Designing a nanobody against leucyl aminopeptidase

A tyrosine on a helix, beside strands bearing leucine, valine and methionine, marks the site considered here on leucyl aminopeptidase from Acetobacteraceae. The binder is a 120-residue nanobody. All structures and outcomes below are computed from a structural model and await experimental testing.

Target sequence (possibly one domain of the enzyme): MSVLLEFLPRPAPSPESLRQSGPIEAPLVALFDSPAAAGQALRAAGATLWREDSPGVVILAPGPGLREKLYAAGAMLVVG

Starting nanobody: QVQLQESGGGLVQAGGSLRLSCAASGSTSGIKAYGWYRQAPGKQRELVAAITRGDIKYYANSVKGRFTISRDNAANTVYLQMNSLKPEDTAVYYCNVQRRIGRGYVDDYWGQGTQVTVSS

Predicted structure:
């Protein structure tokens, strides 16, 4: 089983895991120097991983203050 | 202060190619990543591709396999090679950098944009 995708808790949106409503459900994209840096930053920021796009590039559930926490934890770029 | 200058846009037929460039000048030593964004009329601006100083790259699903981002470290320039262009790719393309201004906070710097028009 994938170590990152299936065990990470998802935000529990009121309807279901698919996000088709218009709320602020857009994911964040974050780029890091390495997969290890990404893993550490996600734990430090309390981020929920939706998927790993490629090594060091992660797609994350949105959350309050998450962009700032990710930059503080070493993200090279956060979009969203 | 960072200044960004995009170039390379234009009119091209569907299936064609364009190469965009973004040259950064000014206080560039703190730039950790570049982003290419696009905005079509009446639409929200969207991230197209991004590249870090360490050559870590991201592409939007709509452009994967068709667009390639690269950078020239010595020239402070980032490129977007756009192949197999579609009318849906028509937009103003913007280069963006973010500079850290505090723990967890950044300022955005944007270029003026370069128009890409893909005709059917």
């Amino acid at each position: 089983m994938s170590v990152l995708l299936e065990f990470l808790p998802r935000p529990a949106p009121s309807p279901e895991s698919l996000r088709q409503s218009g709320p602020i459900e857009a994911p964040l994209v974050a780029l890091f120097d390495s997969p290890a840096a990404a893993g550490q930053a996600l734990r430090a920021a309390g981020a929920t991983l939706w998927r790993e796009d490629s090594p060091g590039v992660v797609i994350l559930a949105p959350g309050p203050g998450l962009r700032e926490k990710l930059y503080a934890a070493g993200a090279m770029l956060v979009v969203g | 202060q960072v200044q960004l200058q995009e170039s390379g846009g234009g009119l091209v037929q569907a299936g064609g190619s364009l190469r965009l460039s973004c040259a950064a000048s000014g206080s560039t030593s703190g730039i950790k990543a570049y982003g290419w964004y696009r905005q079509a009329p009446g639409k929200q601006r969207e991230l197209v591709a991004a590249i870090t100083r360490g050559d870590i790259k991201y592409y939007a699903n709509s452009v994967k396999g068709r667009f390639t981002i690269s950078r020239d470290n010595a020239a402070n320039t980032v490129y977007l090679q756009m192949n197999s262009l579609k009318p849906e790719d028509t937009a103003v393309y913007y280069c963006n950098v973010q500079r850290r201004i505090g723990r967890g906070y950044v300022d955005d710097y944007w270029g003026q944009g370069t128009q890409v028009t893909v005709s059917s």

Numbering runs sequentially along each chain, without an antibody scheme. Residues belong to the nanobody unless marked as the target's. At the start, CDR1 touches target M76 and L77, and the framework reaches target V79 and D53. CDR2 lies over target V29, L31 and V57, while CDR3 meets the helix bearing target Y71. Each design is compared with the baseline, the best design up to that point.

1. Problem: What does G54S in CDR2 do? Solution: Predicted binding is about the same, so the baseline stays. Glycine has no lasting target contact, whereas serine touches target D33 and hydrogen-bonds to it. A hydroxyl suits a carboxylate, but the new bond brings no evident gain here.

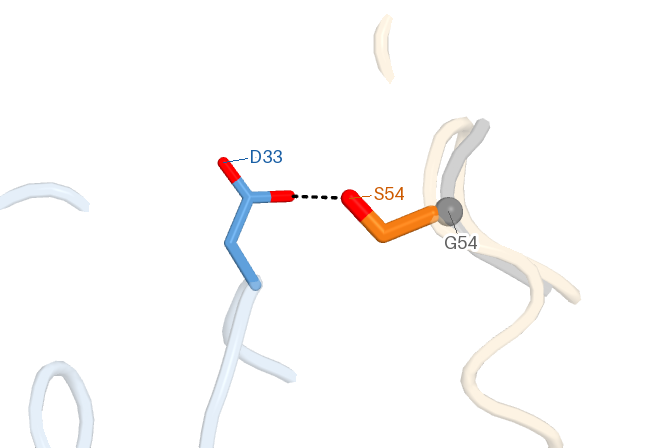
G54S beside target D33, with the old side chain gray, the new one orange and target residues blue. Here and below, any dashes link polar atoms that lie close in one sampled model; the description keeps to bonds found in a majority of the models.

2. Problem: How do Y34K in CDR1 and R103I in CDR3 fare together? Solution: They make an equivalent predicted binder and are not kept. Y34 only grazes target L77, and lysine makes no lasting contact. Isoleucine rests against target A72 as arginine does, suggesting that this contact needs no charge.

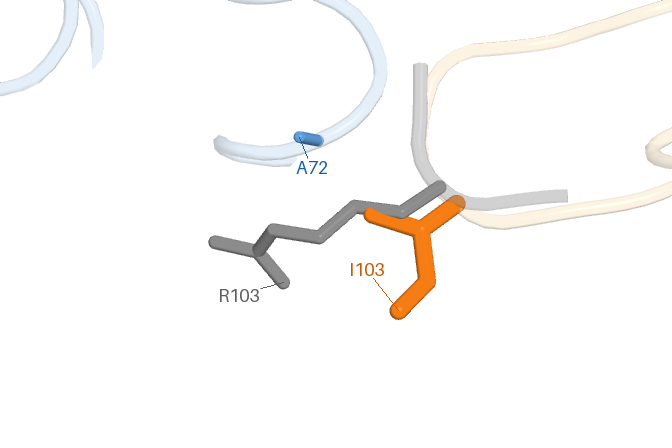
R103I near target A72, with the old binder overlaid on the new pose.

3. Problem: What follows from Q98L and G104K, both in CDR3? Solution: This is a far poorer predicted binder, and the baseline stands. Leucine touches target Y71 and L77 but cannot make glutamine's hydrogen bond to Y71. Lysine loses glycine's faint contacts with target E68, Y71 and A72. The nanobody repositions, bringing I56 against target D33. Leucine's shape or the loss of a flexible glycine could be responsible.

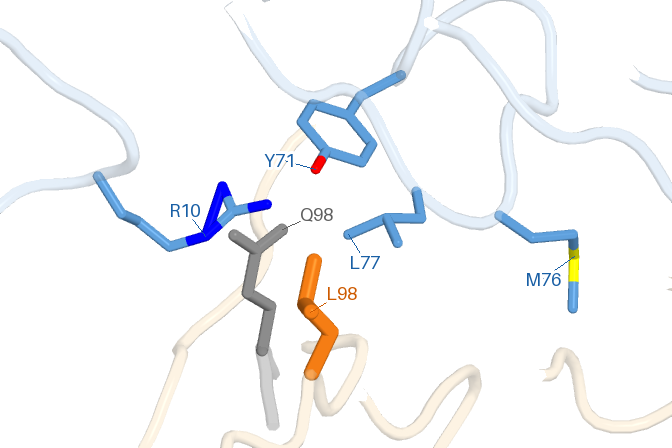
Q98L near target Y71, M76 and L77, with the old binder overlaid on the new pose.

4. Problem: Does I56V in CDR2 matter? Solution: It gives a better predicted binder and becomes the baseline. Isoleucine only brushes target L31, F32, D33 and the stretch from P55 to V57. Valine, one carbon smaller, settles against target D33, so it probably fits more comfortably beside these loops.

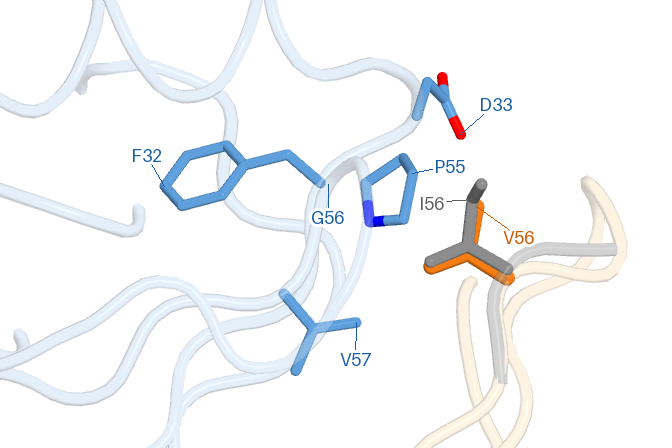
I56V beside target F32, D33, P55, G56 and V57.

5. Problem: What happens with K32R in CDR1 and T52I in CDR2? Solution: The pair makes a poorer predicted binder and is dropped. Arginine keeps lysine's contact with target M76, and isoleucine adds target F32 to threonine's contacts with target L31 and M76. However, the nanobody moves. R100 loses both its contact with target Y71 and its hydrogen bond to that residue's backbone, and Y105 leaves target E68. These CDR3 losses may outweigh the gain.

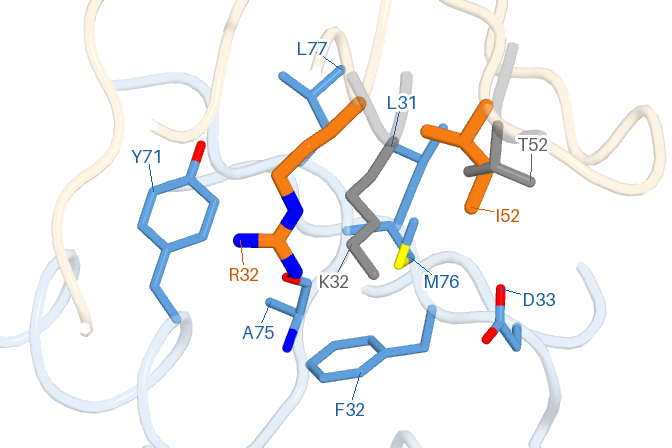
T52I and K32R near target L31, F32, M76 and L77.

6. Problem: What does T52I do alone? Solution: It too is a poorer predicted binder, leaving the baseline unchanged. Isoleucine again reaches target F32 as well as L31 and M76, but the nanobody moves and R100 no longer lies against target Y71. The nonpolar side chain suits its neighbors, yet on this baseline its bulk seems to disturb CDR3's seating.

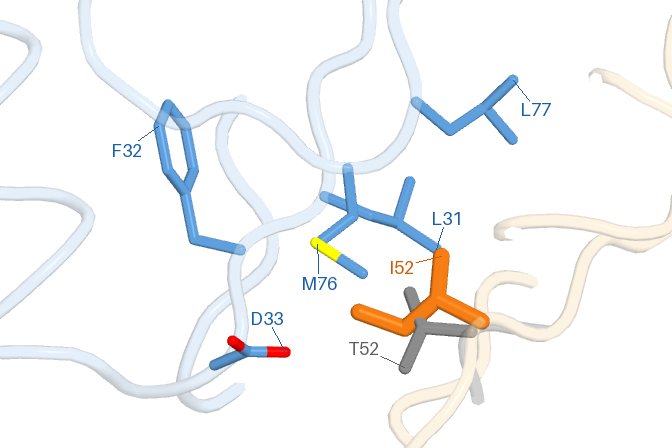
T52I near target L31, F32 and M76.

7. Problem: How does CDR2 respond to I51L and Y58R? Solution: The result is a far poorer predicted binder and is discarded. Position 51 has no lasting target contact either way. Arginine retains tyrosine's contacts with target V29, L31 and V57 and forms a salt bridge with target D53, while R100 slips off target Y71. A charged chain may cover this nonpolar patch less well than a ring, although I51L could also alter the loop's support.

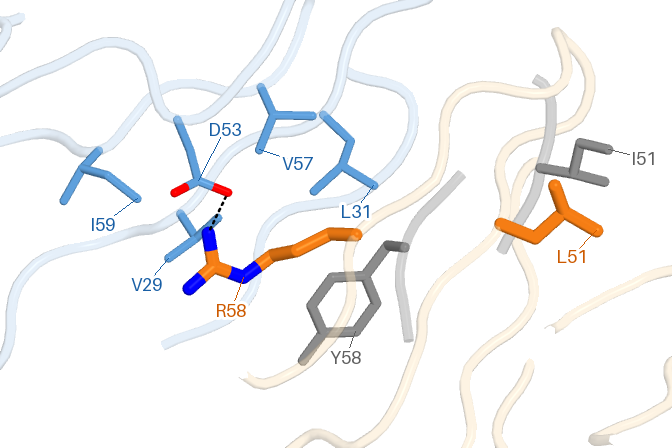
Y58R and I51L, shown with target V29, L31, D53 and V57.

8. Problem: What comes of R100K and G104R in CDR3? Solution: A poorer predicted binder results, so neither is kept. Lysine preserves the hydrogen bond to the backbone of target Y71 but lacks arginine's further contact with that residue. G104 skims target R67, E68, Y71 and A72, whereas arginine skims only A72. The nanobody moves and Y105 leaves target E68. Either mutation may loosen the fit along the helix.

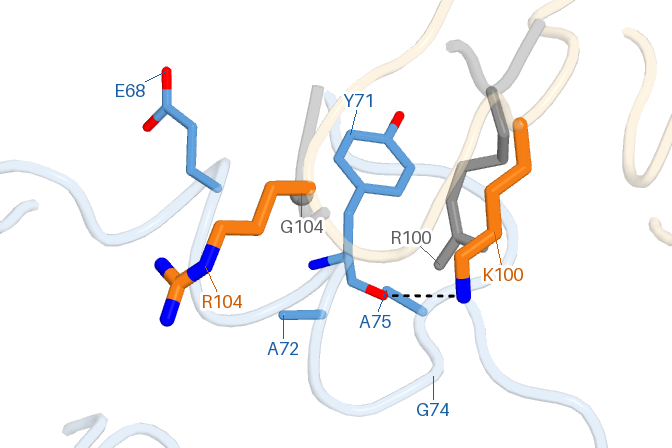
R100K and G104R near target E68, Y71 and A72.

9. Problem: What is the effect of I51L in CDR2 with V106L in CDR3? Solution: The design is a poorer predicted binder, and the baseline holds. Position 51 again makes no lasting target contact. Valine lies against target Y71, but leucine loses that contact as the nanobody resettles. Compact valine may fit the ring better, though the effect of I51L is not separated out.

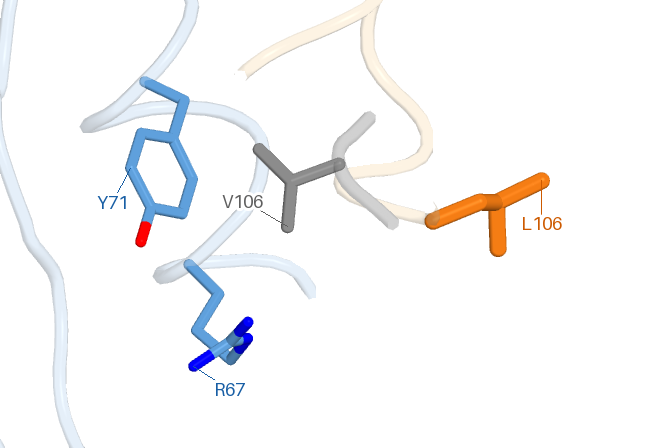
V106L near target R67 and Y71.

10. Problem: Does D107E in CDR3 change anything? Solution: It yields a comparable predicted binder and is not adopted. Neither acid makes lasting contact with the target, which probably explains why an extra carbon with the same charge matters little.

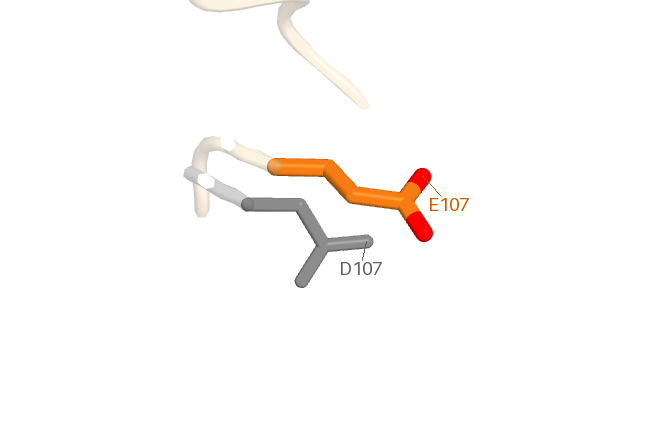
D107E, with no target residue close enough to draw.

11. Problem: How do A50L and V56T in CDR2 fare? Solution: They give a far poorer predicted binder and are dropped. In the baseline, A50 lightly touches target L31 and L77, and V56 rests against target D33. The variant cannot be placed reliably, so its contacts are unknown. Leucine may crowd the interface, or polar threonine may be a poor substitute for valine.

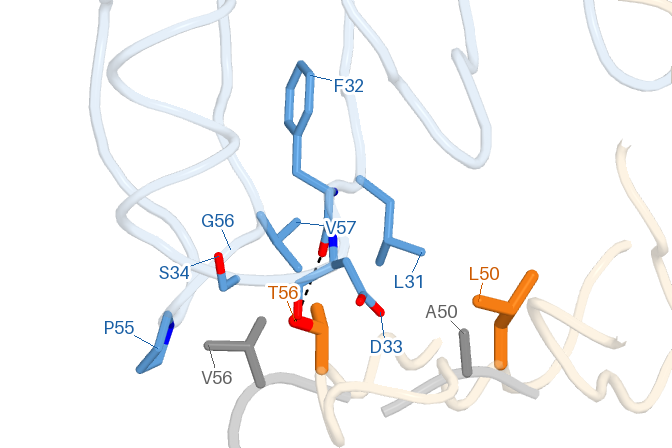
V56T and A50L near target L31, F32, D33 and V57.

12. Problem: What do G54S in CDR2 and Q98T in CDR3 do together? Solution: This is a better predicted binder, and both mutations enter the baseline. Serine adds its hydrogen bond to target D33. Threonine keeps contact with target L77 but gives up glutamine's hydrogen bond to target Y71. The nanobody moves, and K32 gains a hydrogen bond to the backbone of target A75, while R100 releases target Y71 and Y105 leaves target E68. Those lost contacts thus appear dispensable in this arrangement. G54S alone is neutral in design 1, which hints at a role for Q98T, but the baselines differ.

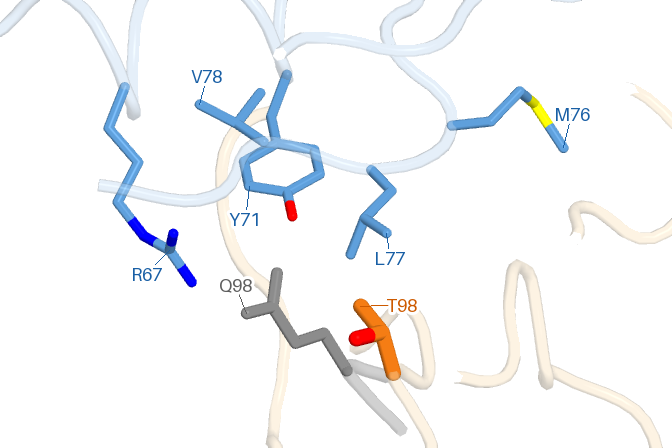
Q98T near target Y71, M76 and L77.

13. Problem: What happens when T52I is paired with D55G in CDR2? Solution: The pair gives a better predicted binder and is carried forward. Isoleucine adds target F32 to the contacts with target L31 and M76. Position 55 has no lasting contact before or after, and V56 leaves target D33. Unlike in design 6, R100 has no contact with target Y71 to lose, and glycine may help the loop accommodate isoleucine. Neither mutation can be credited alone.

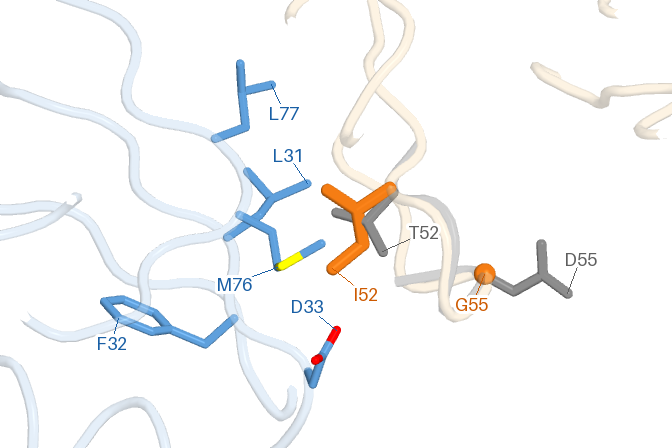
T52I and D55G, shown with target L31, F32, D33 and M76.

14. Problem: How does S54Y in CDR2 compare? Solution: It is a poorer predicted binder, so serine stays. Tyrosine leans against target D33 without making serine's hydrogen bond. Its hydroxyl, at the far end of a bulky ring, is probably badly placed for so near a partner.

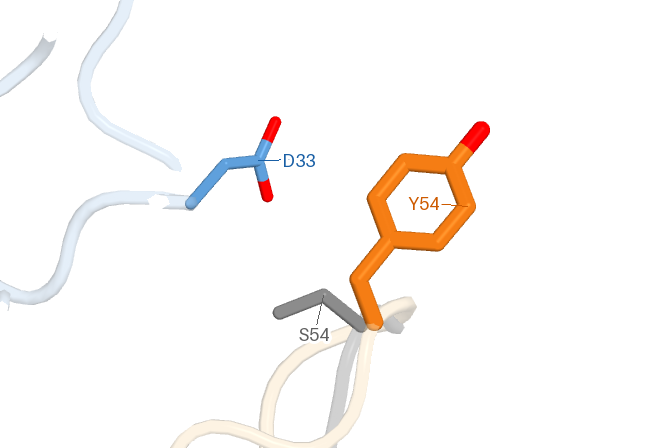
S54Y beside target D33.

15. Problem: What does A33Y in CDR1 do? Solution: It produces a far poorer predicted binder and is not kept. Alanine sits against target L77, whereas the tyrosine variant has no dependable placement on the target. A space that suits a methyl group likely cannot hold a ring.

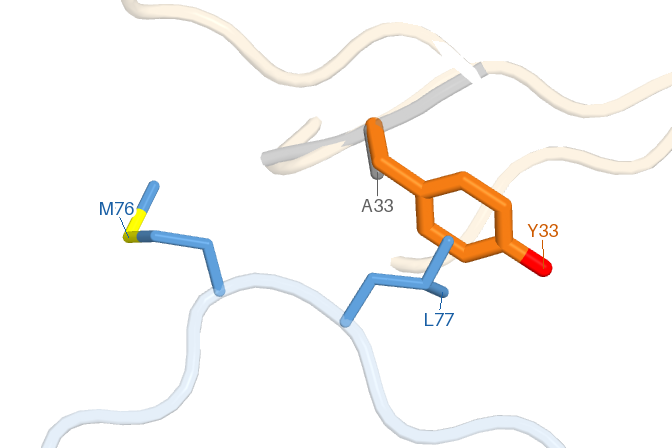
A33Y near target M76 and L77, with the variant overlaid on the earlier design's pose.

16. Problem: What follows from S54D and Y58W in CDR2? Solution: The design is a far poorer predicted binder, and the baseline remains. Aspartate replaces serine's hydrogen bond with a negative charge close to target D33. Tryptophan still covers target V29, L31 and V57 but misses target D53. Y37 also loses target V79, and T98 loses target L77. Charge repulsion, the larger ring or both may unseat the interface.

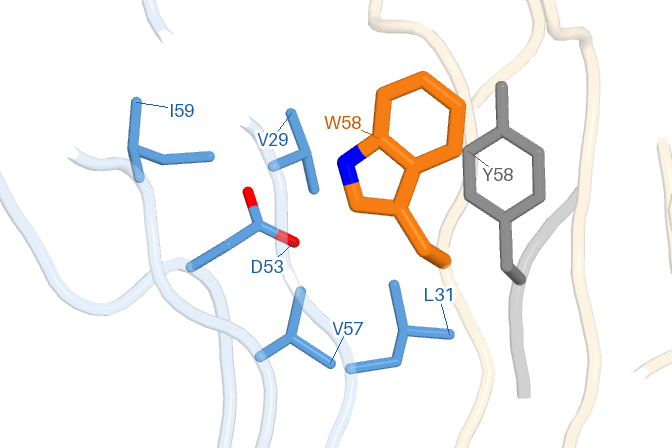
Y58W near target V29, L31, D53 and V57.

The best design overall is design 13, carrying T52I, G54S, D55G, I56V and Q98T. It is a far better predicted binder than the start, with a confidently modelled interface.

Final nanobody: QVQLQESGGGLVQAGGSLRLSCAASGSTSGIKAYGWYRQAPGKQRELVAAIIRSGVKYYANSVKGRFTISRDNAANTVYLQMNSLKPEDTAVYYCNVTRRIGRGYVDDYWGQGTQVTVSS

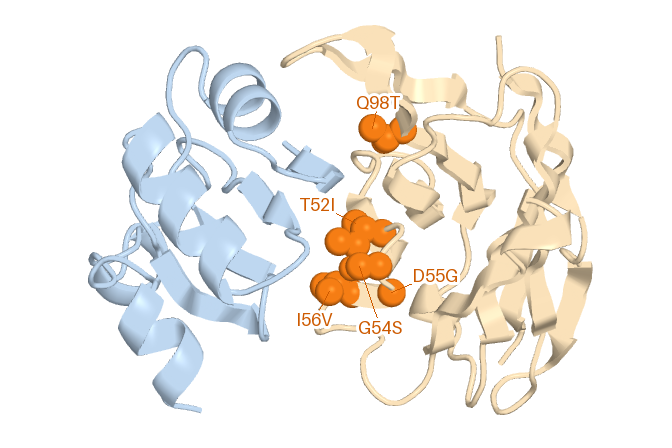
The final complex, with the target pale blue, the nanobody pale orange and side chains that differ from the start as orange spheres.

The predictions favor close coverage of the target's nonpolar strands. Y58 spans target V29, L31 and V57, and I52, in its final surroundings, meets target L31, F32 and M76. Small A33 and T98 sit against target L77, framework Y37 and L47 cover target V79, and compact V106 meets target Y71. Around this core, the models favor matched polar partners: S54 with target D33, K32 with the backbone of target A75, and salt bridges from K64 to target D53 and from D108 to target R67. K32 and R53 also lie against target M76.

The predictions favor valine over isoleucine at 56 and argue against tyrosine at 33 or 54. With less certainty, because the mutations come in pairs, they also discourage an acid at 54, replacing Y58 or G104, and leucine at 50, 51, 98 or 106. An added contact appears most useful when the rest of the interface can accommodate it.